# Fitting a nanobody to a mixed-charge surface on a DUF4279 protein

A surface that mixes acidic, basic and nonpolar groups is an awkward one to bind. Polar side chains must give up water to enter the interface, and a charge that suits one neighbor may repel the next. The DUF4279 domain-containing protein from Hymenobacter poses this problem, here to a 114-residue nanobody. All structures and binding effects below are computed predictions, not measurements, and they may be mistaken.

Target sequence: MKNEIDVRLCFWEFEDLPPEAITEMLGVEPTKVMRQGEPRGPKGLRVWPYNGWVWEASADKSVPFEDQCTTVLDLLVAHRDAVLSFCHRCTPELSCALRVYVDNGESTPSVHLNTRYHALASEFNLSFDLDLYCMPNGEAQA

Starting nanobody: QVQLVESGGGLVQAEGSLRLSCLVSGDLFSTSSLGWYRQAPGKQREFVARINDKGRTAYADSVRGRFTISKDNSKKTLYLQMGSLQPEDTAVYYCRLKWDGDYWGQGTQVTVSS

Co-folded model of the target and the binder:
């Protein structure tokens, strides 16, 4: 199994705008939206307390973290004024899901947050979240 | 059961400061999104500030730079430090806890005189 890197731009915890407003601001179709009040989980025992908006930087999960991160940062810079009009009223996040298959013969992926990232994250109120999954090699799924 | 009790409201001169407190009963304080909303006479209730379970904050544009939201998990208390107050900040201020349900306090009056 090959290691996978999934970098996402997320806007969480907003209720004053529909998710479609973020789509319009950024000019990209989100990978997923969450709508306030809709059921969450297979049992439906909870609801989304706020809206959410998620955009994956690459369908190809073999793309290095730094290239996927650059794609997100370039999108934010291209729409700087729109992002600044909204980013302090929600919870912006750059999320990384890293799937590492034990003993698959690959080096572990590198995650590097450079000075450009830190400057833009400060400007756009952007936090970073990493989910690390250590997977059995030779299993279809974990 | 969750109960929210606001305090710290009152009359203050323009450019003055106040600190609001919201004491939360029950076990949901540290795991919930907590916020302040306000309602001026004849207006709809509006968002002021929010702090989530990870300490991330958000502010309405009208208060950013003047107001600071914070919390103390050990005291189960949410705070709003309000600085550079103006007459348009006059409103009833409500504490909100959002989890599976939606819980509101009864409000505390803030009045800013010119």
């Amino acid at each position: 199994m090959k290691n996978e890197i999934d970098v996402r731009l997320c806007f969480w915890e907003f209720e004053d705008l529909p998710p479609e407003a973020i789509t319009e601001m950024l000019g990209v179709e989100p990978t997923k939206v969450m709508r306030q009040g809709e059921p969450r989980g297979p049992k439906g025992l909870r609801v989304w307390p706020y809206n959410g908006w998620v955009w994956e930087a690459s369908a190809d999960k073999s793309v290095p973290f730094e290239d996927q991160c650059t794609t997100v940062l370039d999108l934010l810079v291209a729409h700087r004024d729109a992002v600044l009009s909204f980013c302090h009223r929600c919870t912006p996040e750059l999320s990384c899901a890293l799937r590492v298959y034990v003993d698959n013969g690959e080096s572990t992926p590198s995650v590097h947050l450079n000075t450009r990232y830190h400057a833009l994250a400060s400007e756009f109120n952007l936090s970073f979240d990493l989910d690390l999954y250590c997977m059995p090699n030779g299993e279809a799924q974990a | 059961q969750v109960q929210l009790v606001e305090s710290g409201g009152g009359l203050v001169q323009a450019e003055g400061s106040l600190r609001l407190s919201c004491l939360v009963s029950g076990d949901l304080f540290s795991t919930s999104s907590l916020g302040w909303y306000r309602q001026a006479p004849g207006k709809q209730r509006e968002f002021v500030a929010r702090i989530n379970d990870k300490g991330r904050t958000a502010y309405a544009d009208s208060v950013r730079g003047r107001f600071t939201i914070s919390k103390d998990n050990s005291k189960k208390t949410l705070y709003l430090q309000m600085g550079s107050l103006q007459p348009e900040d006059t409103a009833v201020y409500y504490c909100r806890l959002k989890w599976d349900g939606d819980y509101w306090g009864q409000g505390t009056q803030v009045t800013v005189s010119s």

Residues are numbered sequentially along each chain, not by an antibody scheme.

In the starting model, the binder's R50 and N52 meet target E13 on a strand, while binder Y37 and R96 meet E15 on a loop. Binder S33 and K98 lie against the loop carrying target Y50, and binder W99 rests on target R46. Binder R56 reaches the strands around target T91 and S127, and binder A58, Y59, D61 and R64 line the helix end at target H88 and R89.

Each mutant is compared with the parent, meaning the best design up to that point.

## K98R

If the binder takes on K98R, its engagement with the target will likely be severely impaired. In the parent, this CDR3 lysine lies against target P49 and Y50. Arginine keeps the charge but ends in a broad, flat group that may fit there less well. The mutant has no reliable modelled pose, so the cause is uncertain, and the lysine stays.

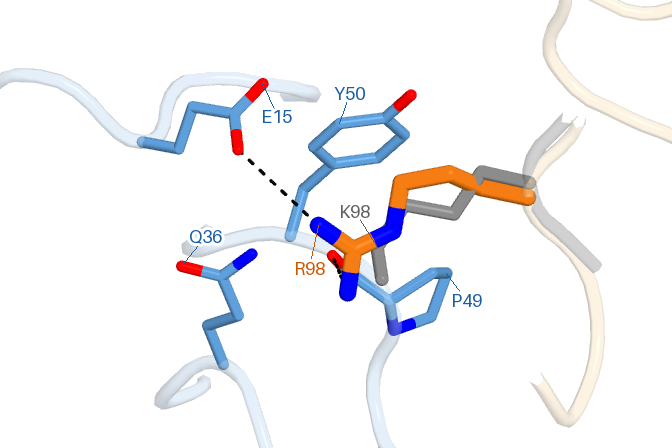
K98R near target E15, Q36, P49 and Y50, with the old side chain in gray, the new one in orange and target residues in blue. In every panel, a dashed line is a polar contact in that particular model; the text follows the consensus of the predictions, so the two can differ.

## R56Q

The R56Q mutant is predicted to bind more tightly than the parent. The CDR2 arginine rests on target T91 and hydrogen-bonds to the P92 backbone, N125 and S127. Glutamine keeps only the T91 packing and the S127 bond. The arginine has no salt bridge, so its hydrogen bonds may not repay the cost of partly burying a charge. R56Q is carried forward.

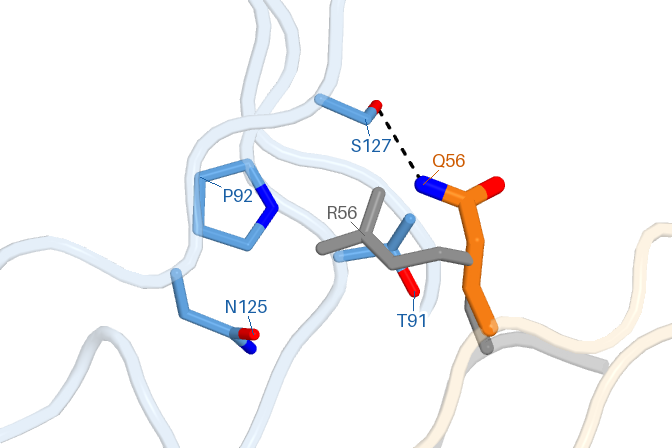
R56Q with target T91, P92, N125 and S127.

## K98R again

On the new parent, K98R makes for a much worse predicted binder. This time there is a pose to inspect. The arginine trades the lysine's packing on target P49 and Y50 for a salt bridge to E15 and hydrogen bonds to Q36 and the P49 backbone. Binder R50 also loses its packing on target Y50. The new polar contacts apparently cannot replace a close fit against this loop, and the change is dropped.

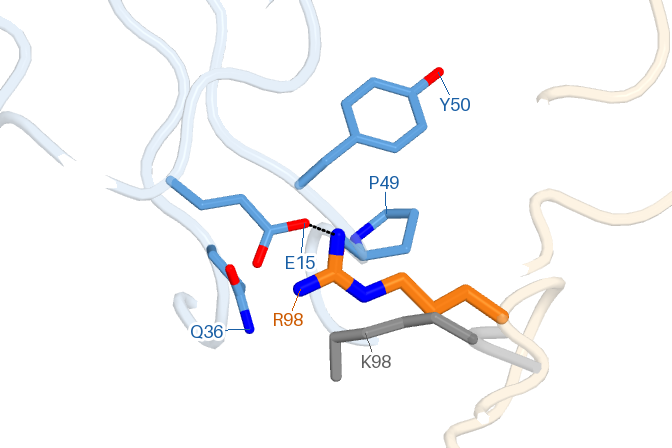
K98R with target E15, Q36, P49 and Y50.

## S33G

With S33G, the prediction is for binding greatly weakened relative to the parent. This CDR1 serine touches target Y50 and hydrogen-bonds to it, whereas glycine has no side chain and makes the backbone more flexible. Either effect could matter, but the mutant cannot be placed on the target with confidence. Serine is retained.

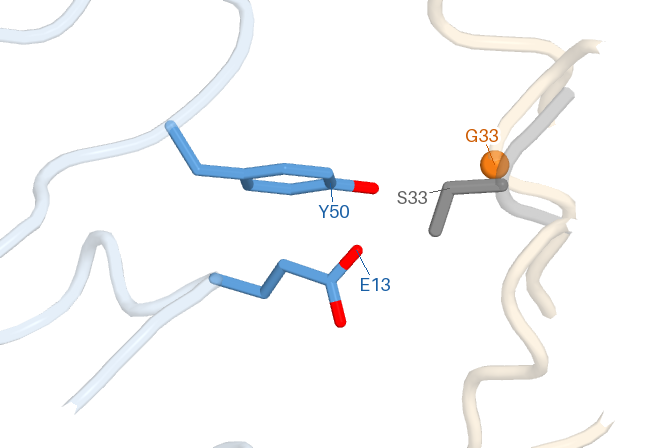
S33G beside target E13 and Y50.

## D100I

The interaction made by the D100I mutant is expected to lose much of the parent's strength. In the current parent, CDR3 residue D100 lies against target R46. Isoleucine puts a branched hydrocarbon where a carboxylate complemented that positive charge, a plausible liability, though no dependable pose emerges to confirm it. The change is set aside.

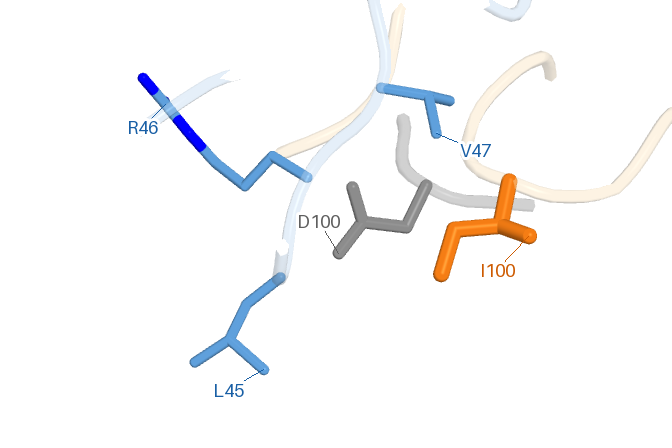
D100I alongside target L45, R46 and V47.

## W99S

If the binder takes on W99S, its engagement with the target will likely be enhanced. Although this CDR3 tryptophan rests on target R46 in the starting model, in the current parent it only grazes P49, as does the serine. The contacts therefore do not explain the gain. Perhaps shedding a bulky, underused ring lets the loop settle more easily. The parent now carries R56Q/W99S.

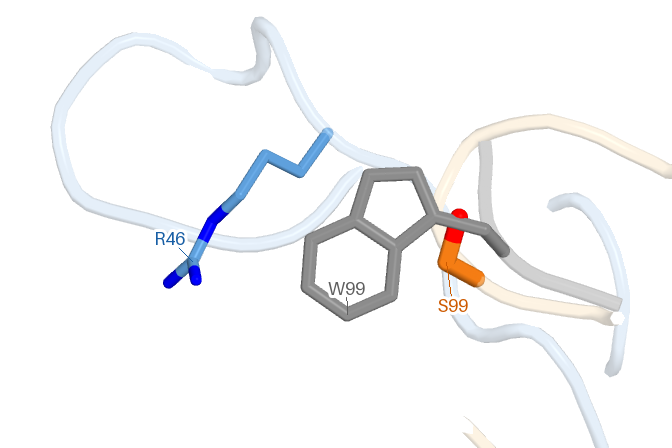
W99S and target R46.

## D100S

The D100S mutant probably binds far more loosely than the parent, and it yields no trustworthy pose. Serine is small and polar, yet it replaces the aspartate beside target R46 no better than isoleucine does. Both changes remove the negative charge, suggesting that the carboxylate matters, whether for facing R46 or for shaping CDR3. D100 stays.

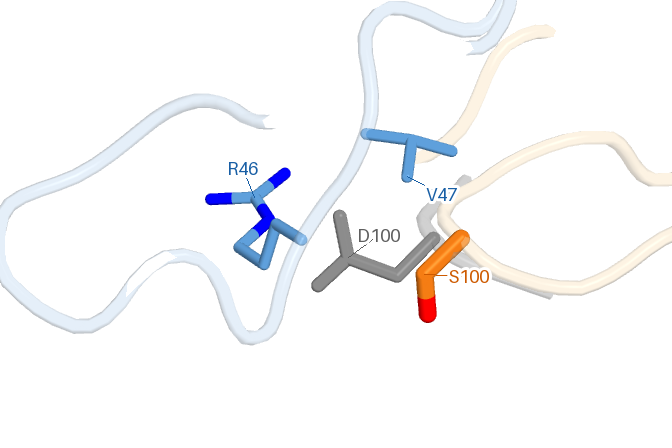
D100S next to target R46 and V47.

## R96Y

Against this target, R96Y makes for a much poorer binder in the prediction. The CDR3 arginine forms a salt bridge with target E15, while the neutral tyrosine finds no lasting contact. Binder R50 gains a salt bridge to target E13, but this does not appear to compensate. The parent keeps R96.

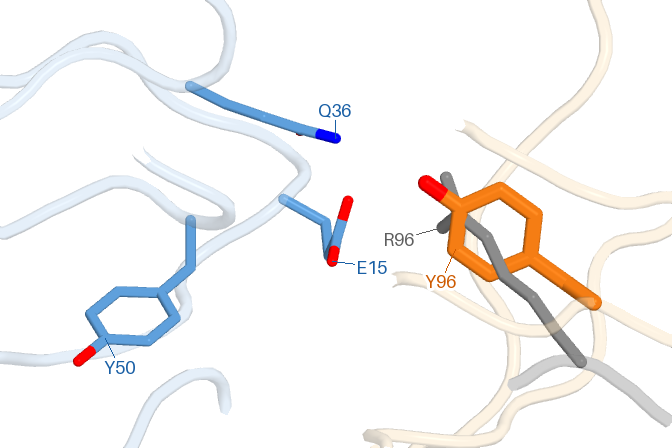
R96Y with target E15, Q36 and Y50.

## N52A

For N52A, computed binding is sharply weakened relative to the parent. This CDR2 asparagine sits against target E13 and hydrogen-bonds to it. Alanine is shorter and has no side-chain donor, so it may leave the glutamate short of a partner. With no credible pose for the mutant, that remains an inference. The change is not kept.

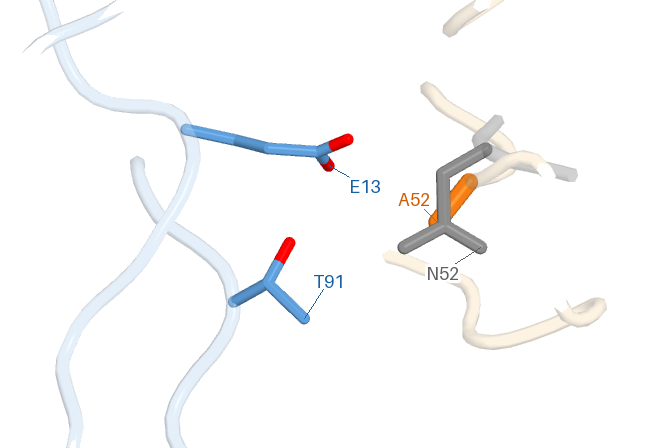
N52A near target E13 and T91.

## R50Y

The interaction made by the R50Y mutant is predicted to be far weaker than the parent's. In CDR2, binder R50 hydrogen-bonds to the backbone of target E13 and lies against both E13 and target Y50. A rigid, neutral ring probably cannot reproduce that reach or suit the acidic surroundings, although the mutant's placement is unresolved. Arginine remains.

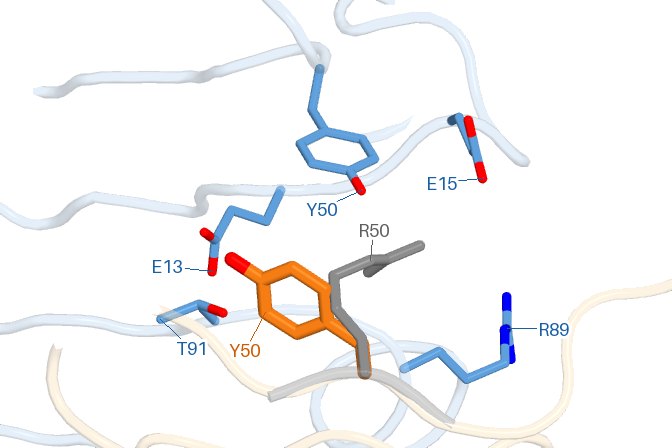
R50Y, with the mutant laid onto the parent's pose, among target E13, E15, Y50, R89 and T91.

## Y59I

If the binder takes on Y59I, its engagement with the target will likely be heavily impaired. The backbone hydrogen bond from this CDR2 position to the backbone of target H88 survives, and binder D100 even gains a salt bridge to target R46. These contacts do not account for the loss. The tyrosine may support the nanobody's own structure, and it is retained.

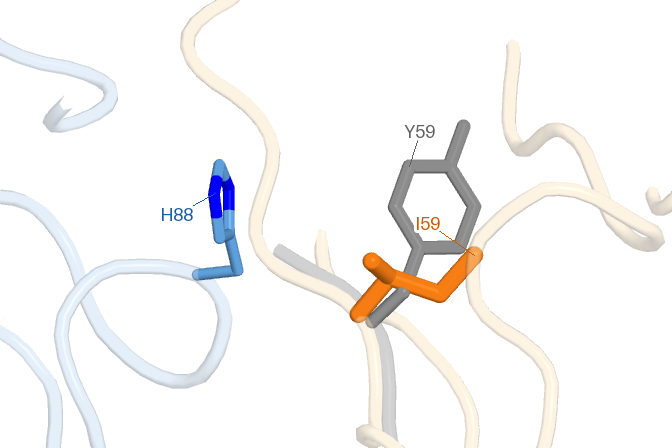
Y59I opposite target H88.

## K98I

The K98I mutant is expected to bind more loosely than the parent, though the setback is smaller than with arginine. Like lysine, isoleucine lies against target P49 and Y50, but its neighbors rearrange. Binder Y37 gains packing on target E15, while binder S33 loses its packing on target Y50. Binder R50 exchanges its bond to the target E13 backbone for a salt bridge to E13 and a hydrogen bond to T91.

Together, the changes at position 98 suggest that neither charge nor nonpolar contact suffices alone, and that lysine's slender, flexible chain fits best. K98 stays.

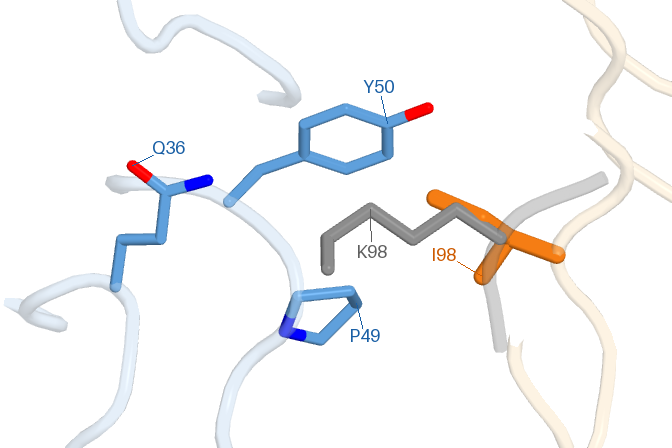
K98I with target Q36, P49 and Y50.

## R96I

Against the target, R96I makes for a far worse predicted binder. Like tyrosine, isoleucine loses the salt bridge to target E15 and makes no stable contact of its own. Binder K98 pairs with E15 instead, without rescuing the mutant. The glutamate seems to need its positive partner at position 96 specifically, and the parent is unchanged.

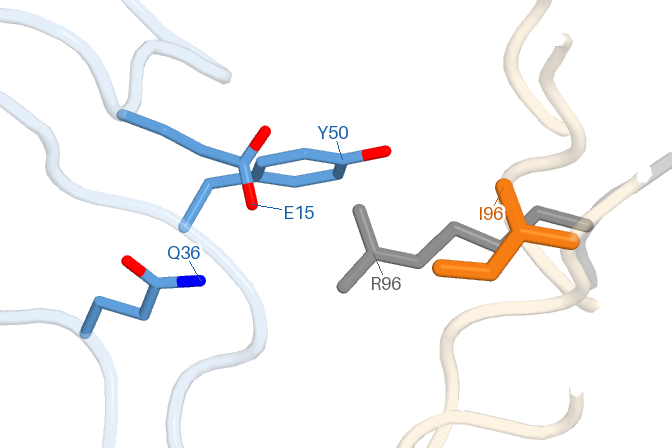
R96I near target E15, Q36 and Y50.

## S33D

With S33D, modelled binding is much weakened relative to the parent. The serine, which in this parent simply rests on target Y50, gives way to an aspartate that keeps that contact but brings a negative charge close to target E13. The pose shifts, and binder D100 loses its packing on target R46. Repulsion is the likely cause. Taken with S33G, this suggests that the position needs a side chain, but a small, neutral one, so serine stays.

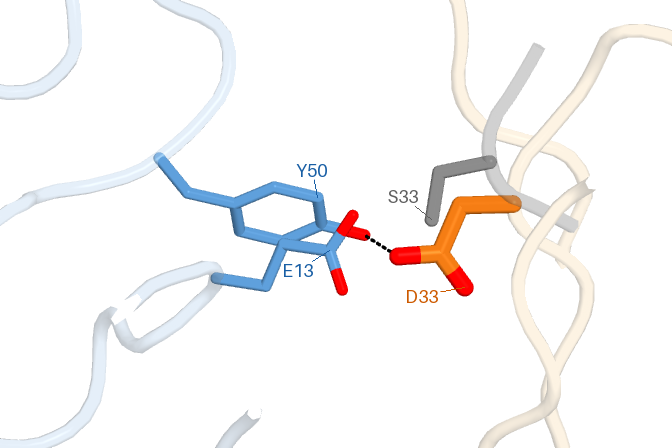
S33D with target E13 and Y50.

## Q56L

The interaction made by the Q56L mutant is predicted to keep about the strength of the parent's. Leucine preserves the packing on target T91 and replaces the hydrogen bond to S127 with simple contact. That bond thus looks dispensable, and the earlier gain here probably came from removing arginine's charge or length. With no clear advantage for leucine, glutamine is kept.

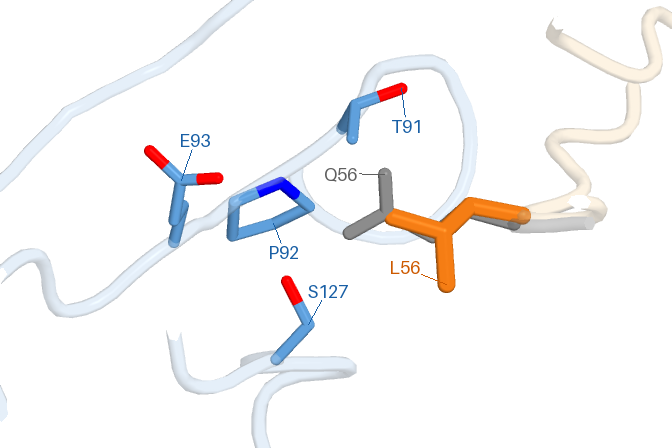
Q56L with target T91, P92, E93 and S127.

## The resulting design

The best design overall is R56Q/W99S, predicted to bind far better than the starting nanobody. Its interface is modelled with moderate confidence and includes a salt bridge between binder K54 and target D129, which no mutant tests.

Final nanobody: QVQLVESGGGLVQAEGSLRLSCLVSGDLFSTSSLGWYRQAPGKQREFVARINDKGQTAYADSVRGRFTISKDNSKKTLYLQMGSLQPEDTAVYYCRLKSDGDYWGQGTQVTVSS

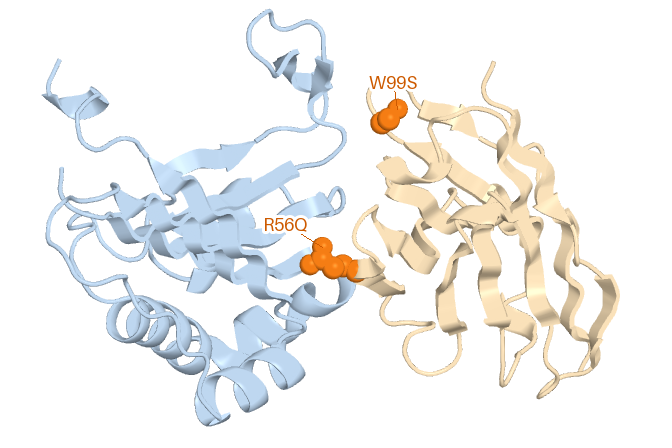
The final complex, with the target in pale blue, the binder in pale orange and the side chains changed by R56Q/W99S as orange spheres.

## What this target wants from a binder

The predictions favor well-placed partners for the target's charges: binder R96 for E15, R50 and N52 for E13, and D100 beside R46. Against the target's P49 and Y50 loop, they favor a small, neutral serine at binder position 33 and a slender lysine at 98. Tyrosine is preferred to isoleucine at 59, although its modelled bond to the target runs through the backbone.

The room for change lies at binder position 56, where a medium-sized, uncharged side chain suits target T91 and S127, and at 99, where serine is favored over tryptophan. The predictions argue against arginine at 56 or 98, an acid at 33 near target E13, and stripping away the partners of the target's charges. They also caution against judging a change by its new salt bridges or hydrogen bonds, since several mutants gain these and are still expected to bind worse.